Recognition of a tail fiber assembly protein by a minibinder

A tyrosine near the end of a strand stood out on the target, a tail fiber assembly protein from Enterobacterales. It offered its ring to one helix of a 91-residue minibinder and its backbone to another.

Target sequence: MTFKMSEQAQTIKIFNLRSDTNEFIGAGDAYIPPHTGLPANCTDIAPPDIPASHIAVFDAGTQTWSLREDHRSETVYDTTTGNQIYISAPGPLPENVTSVSPDGEYQKWDGKAWVKDEAAETAARLREAEGTKRRLLQMASGKIAPLQDAVDLGIATDDEKAQLDEWKKYRVLVNRVDTANPDWPDVPVSQ

Starting binder: MSSSESSAELAAFLRELFESGLSLAEQYERLLAYADEREPESFFEELARALERVYPELSASARNRALNQSGSLVSHRFPEGDWARFDFRRR

Modelled complex:
Amino acid sequence: MTFKMSEQAQTIKIFNLRSDTNEFIGAGDAYIPPHTGLPANCTDIAPPDIPASHIAVFDAGTQTWSLREDHRSETVYDTTTGNQIYISAPGPLPENVTSVSPDGEYQKWDGKAWVKDEAAETAARLREAEGTKRRLLQMASGKIAPLQDAVDLGIATDDEKAQLDEWKKYRVLVNRVDTANPDWPDVPVSQ
Amino acid sequence: MSSSESSAELAAFLRELFESGLSLAEQYERLLAYADEREPESFFEELARALERVYPELSASARNRALNQSGSLVSHRFPEGDWARFDFRRR
């Protein structure tokens, strides 16, 4: 079915091409005035049936279609990082992807499924507890310093002496916390 | 008239034209008449911008008509195929 320019107006079915890639983007009828060629960026040659996850691309030099894989509409996840991958170009799926989303934090891909990464979770919990311990020790030291100064200068009130003892006890207890299995002591009550 | 203001007026015309229900021939002739009242090079630059603006708003069938009828006009005006500078087929 080869188009030919005519002295008469024609209405023909054409197959539109994306101007940069010649990817098939849709078909429809076109009105063609007398003495006029095909509309810009189209062909009168029908594409083949296009399977799922494919596109048809037209080669103007050979006047033929080819099928290429296309996964741009698909949501996939990197099996190494768990992050969603954006597929921006036609082609086969990248290696090391899955259509299954990780379910929560500290997941790792075992080749078939996302599974809990207990080592990563344990390491993260340890880091969090170590950060908490440092913060609580620093806070306690800040509370102790002016109270200790008052005692050292001989101007501490009885309440200040009691608060000093409570904060010193708290700091000792925080320092003893096992960050692998934390059990934080209660913060001293300020009066 | 600024190119932005021109483009908006043309976009409104195109939207109304390609959703109008007119035949393909009637749509082409109205587009041609609009083009004939304007400077050729500036019109086709404006047409490309206007199509980019209006295309997402059109129905699927009107999108096809917008591409096909604009493409026919370009082929009529530039029979040697020098229409790459007025890319109407981006989307």
């Amino acid at each position: 079915m080869t188009f030919k320019m005519s002295e008469q107006a024609q209405t023909i079915k054409i197959f539109n091409l994306r101007s940069d890639t010649n990817e098939f983007i849709g078909a429809g009828d076109a009105y063609i005035p007398p003495h006029t060629g095909l509309p810009a960026n189209c062909t009168d040659i029908a594409p083949p049936d296009i399977p799922a996850s494919h596109i048809a691309v037209f080669d103007a030099g050979t006047q033929t279609w080819s099928l290429r894989e296309d996964h741009r509409s698909e949501t996939v996840y990197d099996t190494t990082t768990g992050n969603q991958i954006y597929i921006s170009a036609p082609g086969p799926l990248p290696e090391n992807v899955t259509s299954v989303s990780p379910d929560g934090e500290y997941q790792k891909w075992d080749g078939k499924a996302w599974v809990k990464d207990e080592a990563a979770e344990t390491a993260a919990r340890l880091r969090e507890a170590e950060g908490t311990k440092r913060r609580l020790l620093q806070m306690a030291s800040g509370k102790i310093a002016p109270l200790q100064d008052a005692v050292d200068l001989g101007i501490a009130t009885d309440d200040e002496k009691a608060q000093l003892d409570e904060w010193k006890k708290y700091r000792v207890l925080v320092n003893r916390v096992d960050t692998a299995n934390p059990d934080w002591p209660d913060v001293p009550v300020s009066q | 008239m600024s190119s932005s203001e021109s483009s908006a007026e043309l976009a409104a015309f195109l939207r109304e034209l390609f959703e109008s229900g007119l035949s393909l021939a009637e749509q082409y002739e109205r587009l041609l008449a609009y083009a004939d009242e304007r400077e050729p090079e500036s019109f086709f630059e404006e047409l490309a911008r206007a199509l980019e603006r209006v295309y997402p708003e059109l129905s699927a069938s009107a999108r096809n008509r917008a591409l096909n009828q604009s493409g026919s006009l370009v082929s009529h005006r530039f029979p040697e195929g020098d229409w790459a500078r007025f890319d109407f087929r981006r989307r």

All structures and outcomes here were computed, and none was measured.

In the starting model, binder helix 2 lay against that tyrosine, Y31, and its target neighbours D29 and P33. Helix 4 made hydrogen bonds along the same strand and into the following loop, while the binder's C-terminal loop reached target S19, A40 and N41. Each variant was compared with its parent, the best design up to that point.

1. With R89A+R90Y, the binder ranked far below the parent in predicted binding. In the terminal loop, R89 had hydrogen-bonded to the backbone of target A40 and rested against N41, whereas alanine kept no lasting contact. Binder Y90 settled against target R18 and I25, but binder D87 now lay near the like charge of target D20. The lost bond and the repulsion may both have contributed, and the parent was kept.

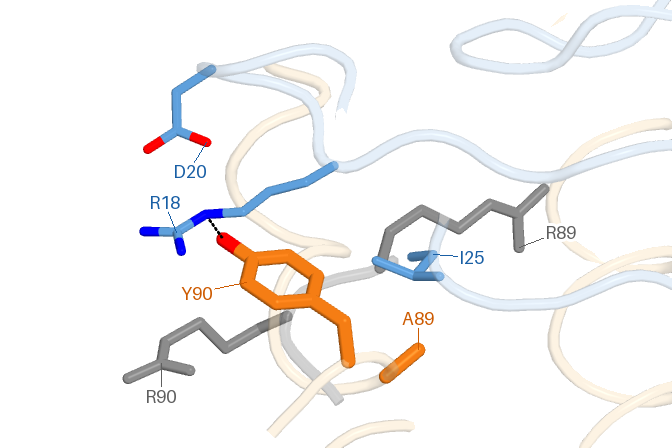
R89A+R90Y near target R18, D20 and I25, with the old binder laid onto the new pose, old side chains gray, new ones orange and target residues blue. These views use one predicted model apiece and draw its polar contacts as dashes; the discussion ignores those that don't recur across predictions.

2. Modelling Y28W+H76L suggested much poorer binding. Binder Y28 in helix 2 had lain against target Y31 and P33, and H76 in helix 4 had hydrogen-bonded to target T36. The variant could not be placed reliably and was dropped. Leucine cannot make that bond, and tryptophan may have been too bulky, but their effects were not separated.

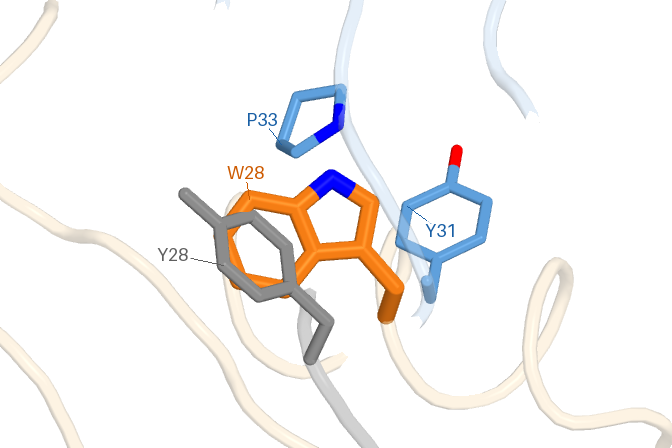
Y28W beside target Y31 and P33.

3. The helix 4 pair S72I+S75Q was predicted to be roughly neutral. Binder position 72 exchanged a hydrogen bond to the backbone of target Y31 for nonpolar contact with I32, P33 and P39. Binder Q75 preserved serine's bond to the backbone of target L38, and binder Q69 gained contact with the target tyrosine. New packing perhaps offset the lost bond, and the parent remained.

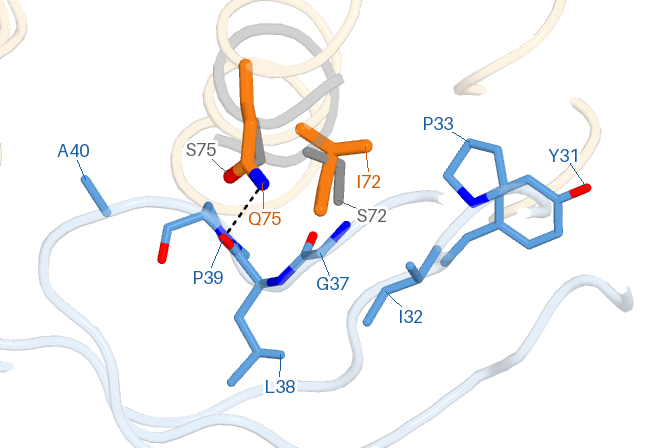
S72I+S75Q among target Y31, I32, P33, L38 and P39.

4. After V74M+D87Y, binding was expected to stay about level with the parent. Methionine in helix 4 touched target A40 as valine had. In the terminal loop, position 87 gave up a hydrogen bond to target S19 and leaned against D20. Binder R91 gained a salt bridge to target E23 but also approached the positive target R72. These exchanges appeared to balance, and neither replacement was kept.

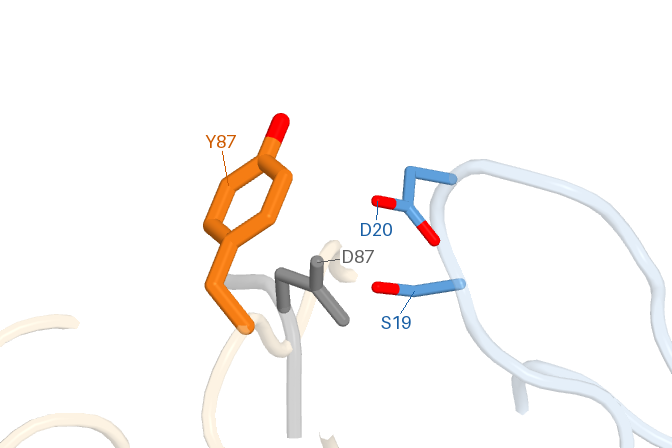
D87Y near target S19 and D20, with the old binder laid onto the new pose.

5. With N64R+L67F, predicted binding fell far below that of the parent. In helix 4, N64 had hydrogen-bonded to the backbone of target A27, and L67 had rested on target N16 and I25. No dependable arrangement of the complex emerged, and the pair was discarded. Either larger side chain could have crowded the close approach of helix to strand.

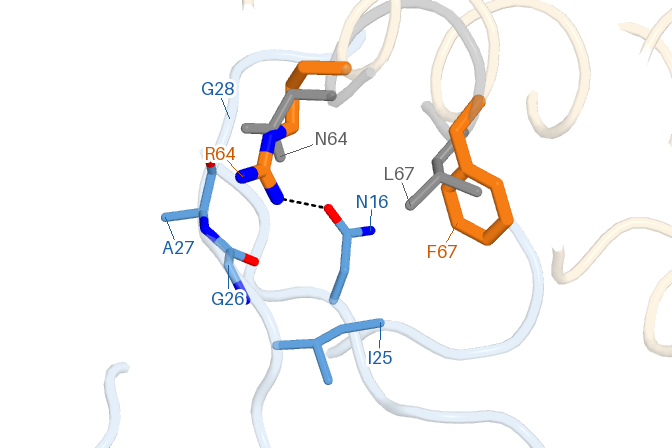
N64R+L67F beside target N16, I25, G26, A27 and G28.

6. The calculation for N68V+R89N suggested poorer binding. In helix 4, valine retained contact with target I14 and A30 but lost asparagine's hydrogen bonds to target N16 and the D29 backbone. Binder Q69 also lost its bond to target Y31. In the loop, N89 left target A40 and N41, bonding instead to the L17 backbone and touching R18, S19 and I25. These contacts apparently did not repay the losses, so the parent stood.

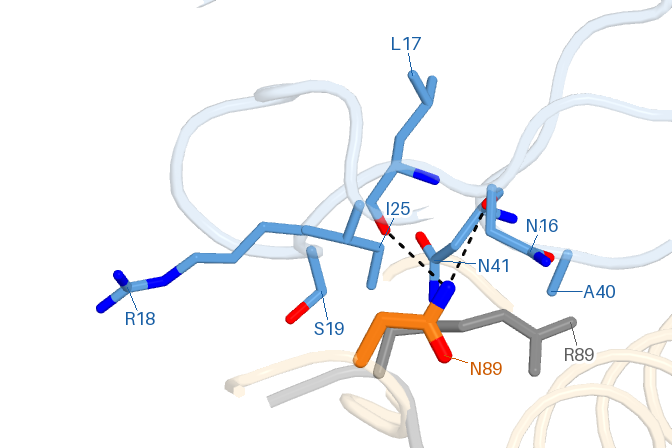
R89N among target L17, R18, S19, I25, A40 and N41.

7. L67D+G71D was predicted to give a much worse binder. In helix 4, L67 had covered target N16 and I25, while G71 had only grazed target P39 and A40. The variant's placement was uncertain, and it was set aside. Burying carboxylates without positive partners is costly, which offered one plausible explanation.

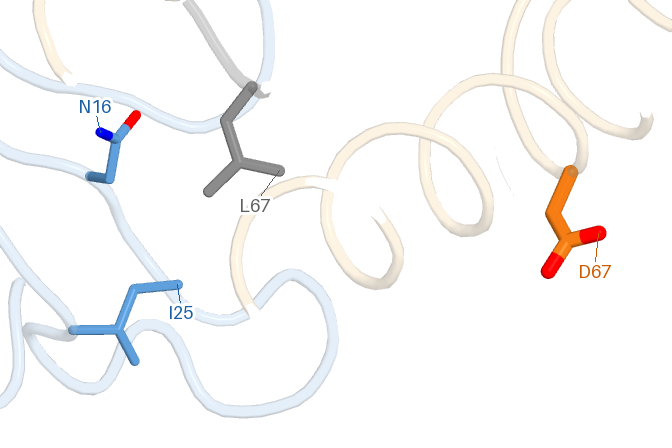
L67D near target N16 and I25, with the variant laid onto the earlier design's pose.

8. Once A25R+S75Q was introduced, binding was expected to increase. Arginine in helix 2 lay against target Y31, as alanine had. Binder position 75 traded its bond to the target L38 backbone for contact with T36 and G37, and binder N68 gained a bond to the backbone of target G28. The longer side chains may have seated the helices better. S75Q had also appeared in the neutral third variant, and neither replacement could be credited alone. This design became the parent.

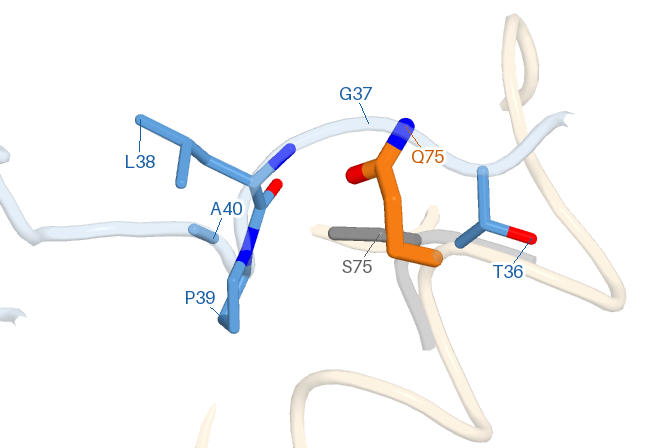
S75Q beside the target loop from T36 to A40.

9. With L24F+N64S, the binder ranked far below its new parent in modelled binding. L24 in helix 2 had touched target D29, and N64 in helix 4 had bonded to the backbone of target A27. The model gave no trustworthy placement, and the pair was dropped. Phenylalanine may have been too large, or serine too short to reach the strand.

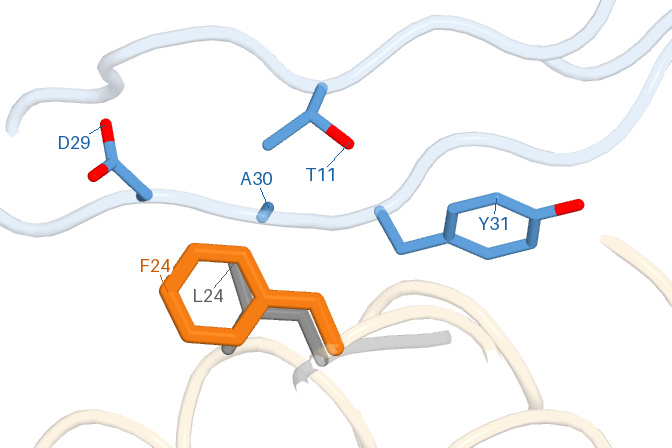
L24F near target T11, D29, A30 and Y31.

10. Modelling R25V+R91W suggested essentially unchanged binding. Valine in helix 2 maintained the contact with target Y31, implying that this contact did not require a positive charge. At the binder's C terminus, R91 had merely brushed target I25, and tryptophan found no consistent partner. The parent retained both arginines.

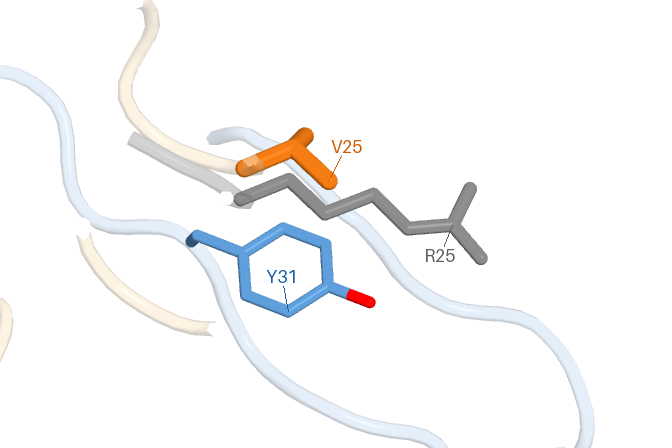
R25V beside target Y31.

11. The pair L67P+Q69F was predicted to bind far less well. In the parent, L67 had contacted target N16, and Q69 had hydrogen-bonded to the backbone of target Y31. The variant had no well-defined position on the target and was rejected. Proline may have distorted helix 4, and a phenylalanine side chain could not replace glutamine's bond.

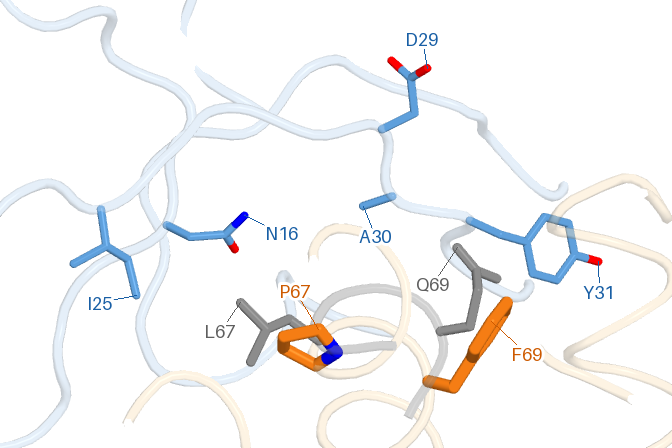
L67P+Q69F near target N16, I25, D29, A30 and Y31.

12. After L24I+D87V, binding was expected to rise above that of the parent. In helix 2, isoleucine extended leucine's contact with target D29 to A30 and Y31. In the loop, valine gave up aspartate's bond to target S19 and rested against A40. Binder N64 also gained a bond to target N16 and contact with G26. A closer fit along the strand, or removal of a negative charge near target D20, may have helped. Both replacements were carried forward.

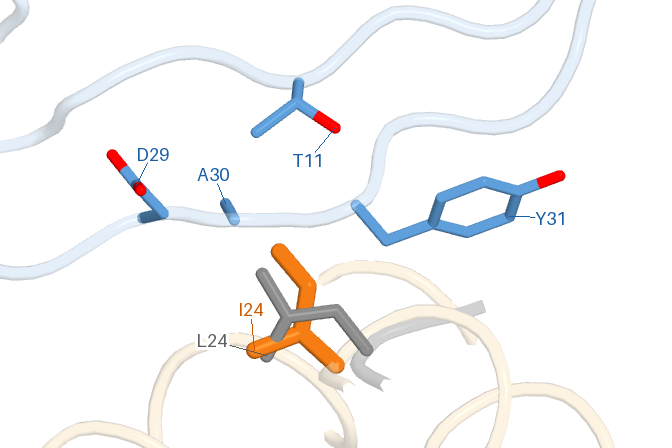
L24I near target T11, D29, A30 and Y31.

13. With V54A+S72I, predicted binding dropped far below that of the parent. Binder S72 had bonded to the backbone of target Y31, whereas V54 in helix 3 had made no persistent target contact. The variant could not be positioned with confidence and was dropped. Since S72I had been tolerated in the third variant, the contacts alone did not explain this result. V54A may have loosened the fold, or the newer parent may have accommodated isoleucine less readily.

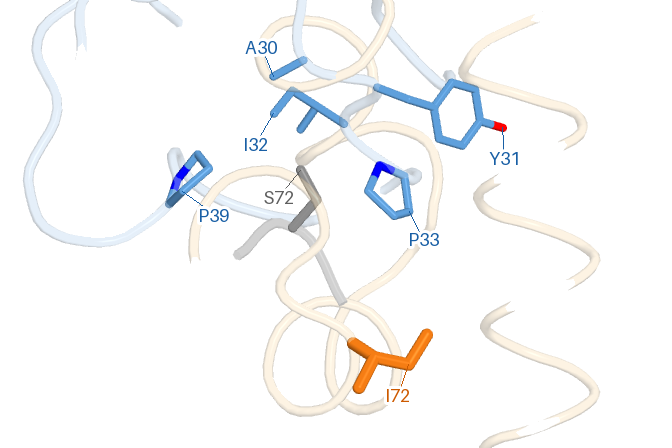
S72I near target Y31, I32, P33 and P39, with the variant laid onto the earlier design's pose.

14. The calculation for L67D+S72D pointed to much weaker binding. These helix 4 positions had supplied contact with target N16 and a bond to the target Y31 backbone, respectively. No reliable complex was obtained, and the parent stayed. As in the seventh variant, which shared L67D, two acidic groups were probably ill suited to a largely uncharged surface.

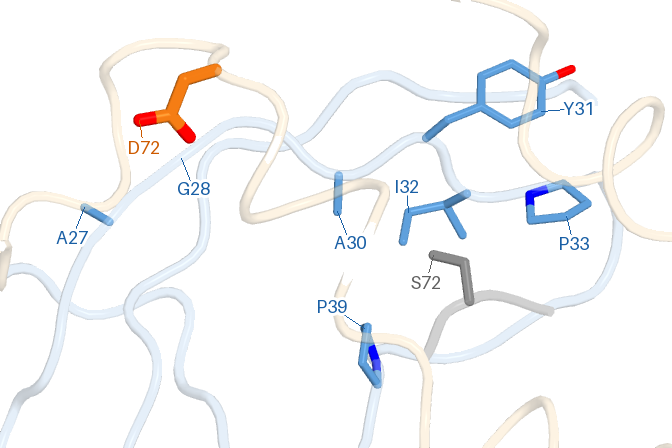
S72D near target A30, Y31, I32, P33 and P39, with the variant laid onto the earlier design's pose.

15. N64R+Q75Y was computed to be a far worse binder. In helix 4, N64 had bonded to target N16 and the A27 backbone while fitting against G26 and A27, and Q75 had lain on target T36 and G37. The variant's binding geometry remained unresolved, and it was not kept. Both variants containing N64R had fared badly, suggesting that arginine fitted poorly there, although it was never tried alone.

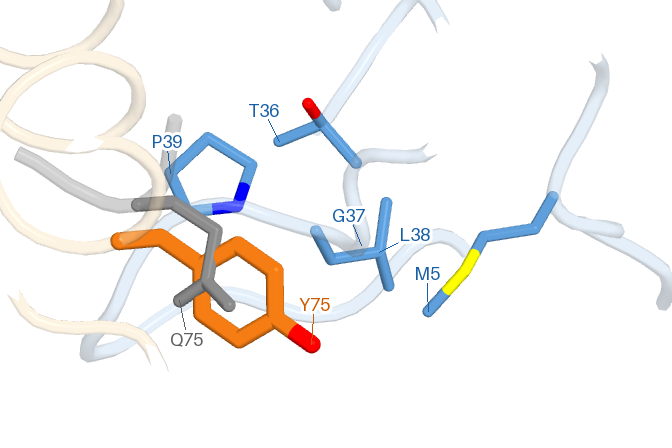
Q75Y near target M5, T36, G37, L38 and P39.

16. Once Q69L+V87F was introduced, binding was expected to decrease. Q69 in helix 4 had bonded to the backbone of target D29 and Y31, but leucine only skimmed Y31. In the loop, phenylalanine lost valine's contact with target A40 and scarcely reached S19. Binder N64 also lost its bond to target N16 and its packing against G26 and A27, suggesting a wider loosening. The parent was retained.

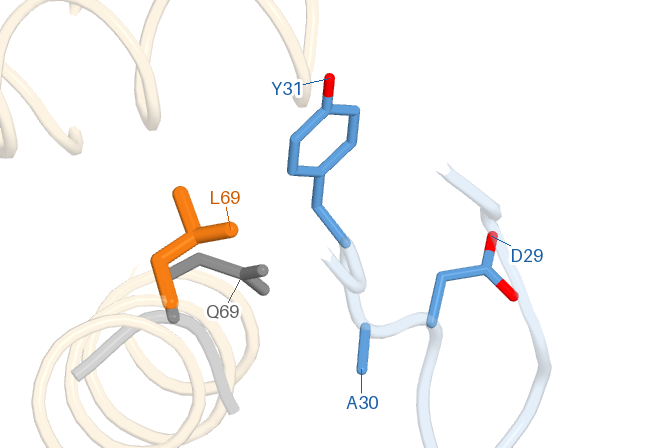
Q69L beside target D29, A30 and Y31.

The best design was the twelfth variant, carrying L24I+A25R+S75Q+D87V relative to the start. Its predicted binding was far better than that of the starting binder, and its interface was modelled with confidence.

Final binder: MSSSESSAELAAFLRELFESGLSIREQYERLLAYADEREPESFFEELARALERVYPELSASARNRALNQSGSLVQHRFPEGDWARFVFRRR

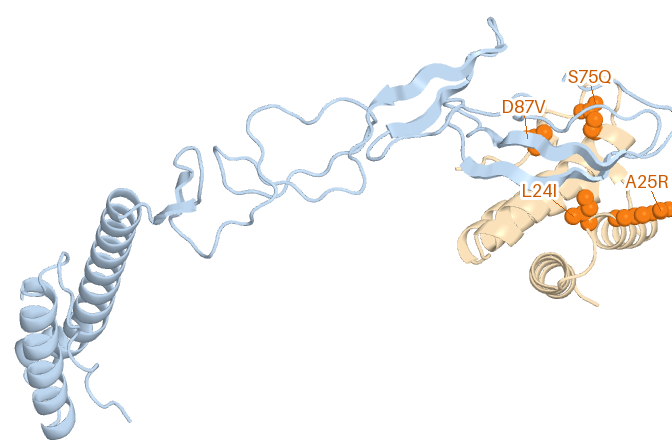
The final complex, with the target pale blue, the binder pale orange and the side chains that differ from the start shown as orange spheres.

The predictions favored a binder that met the target's A27 to Y31 backbone with neutral hydrogen-bonding side chains. Binder N64, N68, Q69 and S72 filled this role, with both asparagines also engaging target N16 and binder L67 resting against it. Around target Y31 and P33, the favored binder combination was a branched I24, an aromatic Y28 and arginine at 25, where valine also appeared acceptable. Binder Q75 and H76 supplied polar side chains at target T36, while the nonpolar W83 and V87 covered target A40 and binder R90 bonded to its backbone.

The predictions disfavored variants that put aspartate, proline or a long arginine on the contact face of helix 4, stripped the hydrogen-bonding groups from binder positions 68, 69 or 76, or placed bulkier aromatics at 24 or 28. Because replacements always came in pairs, these preferences were firmer for the surface as a whole than for any single position.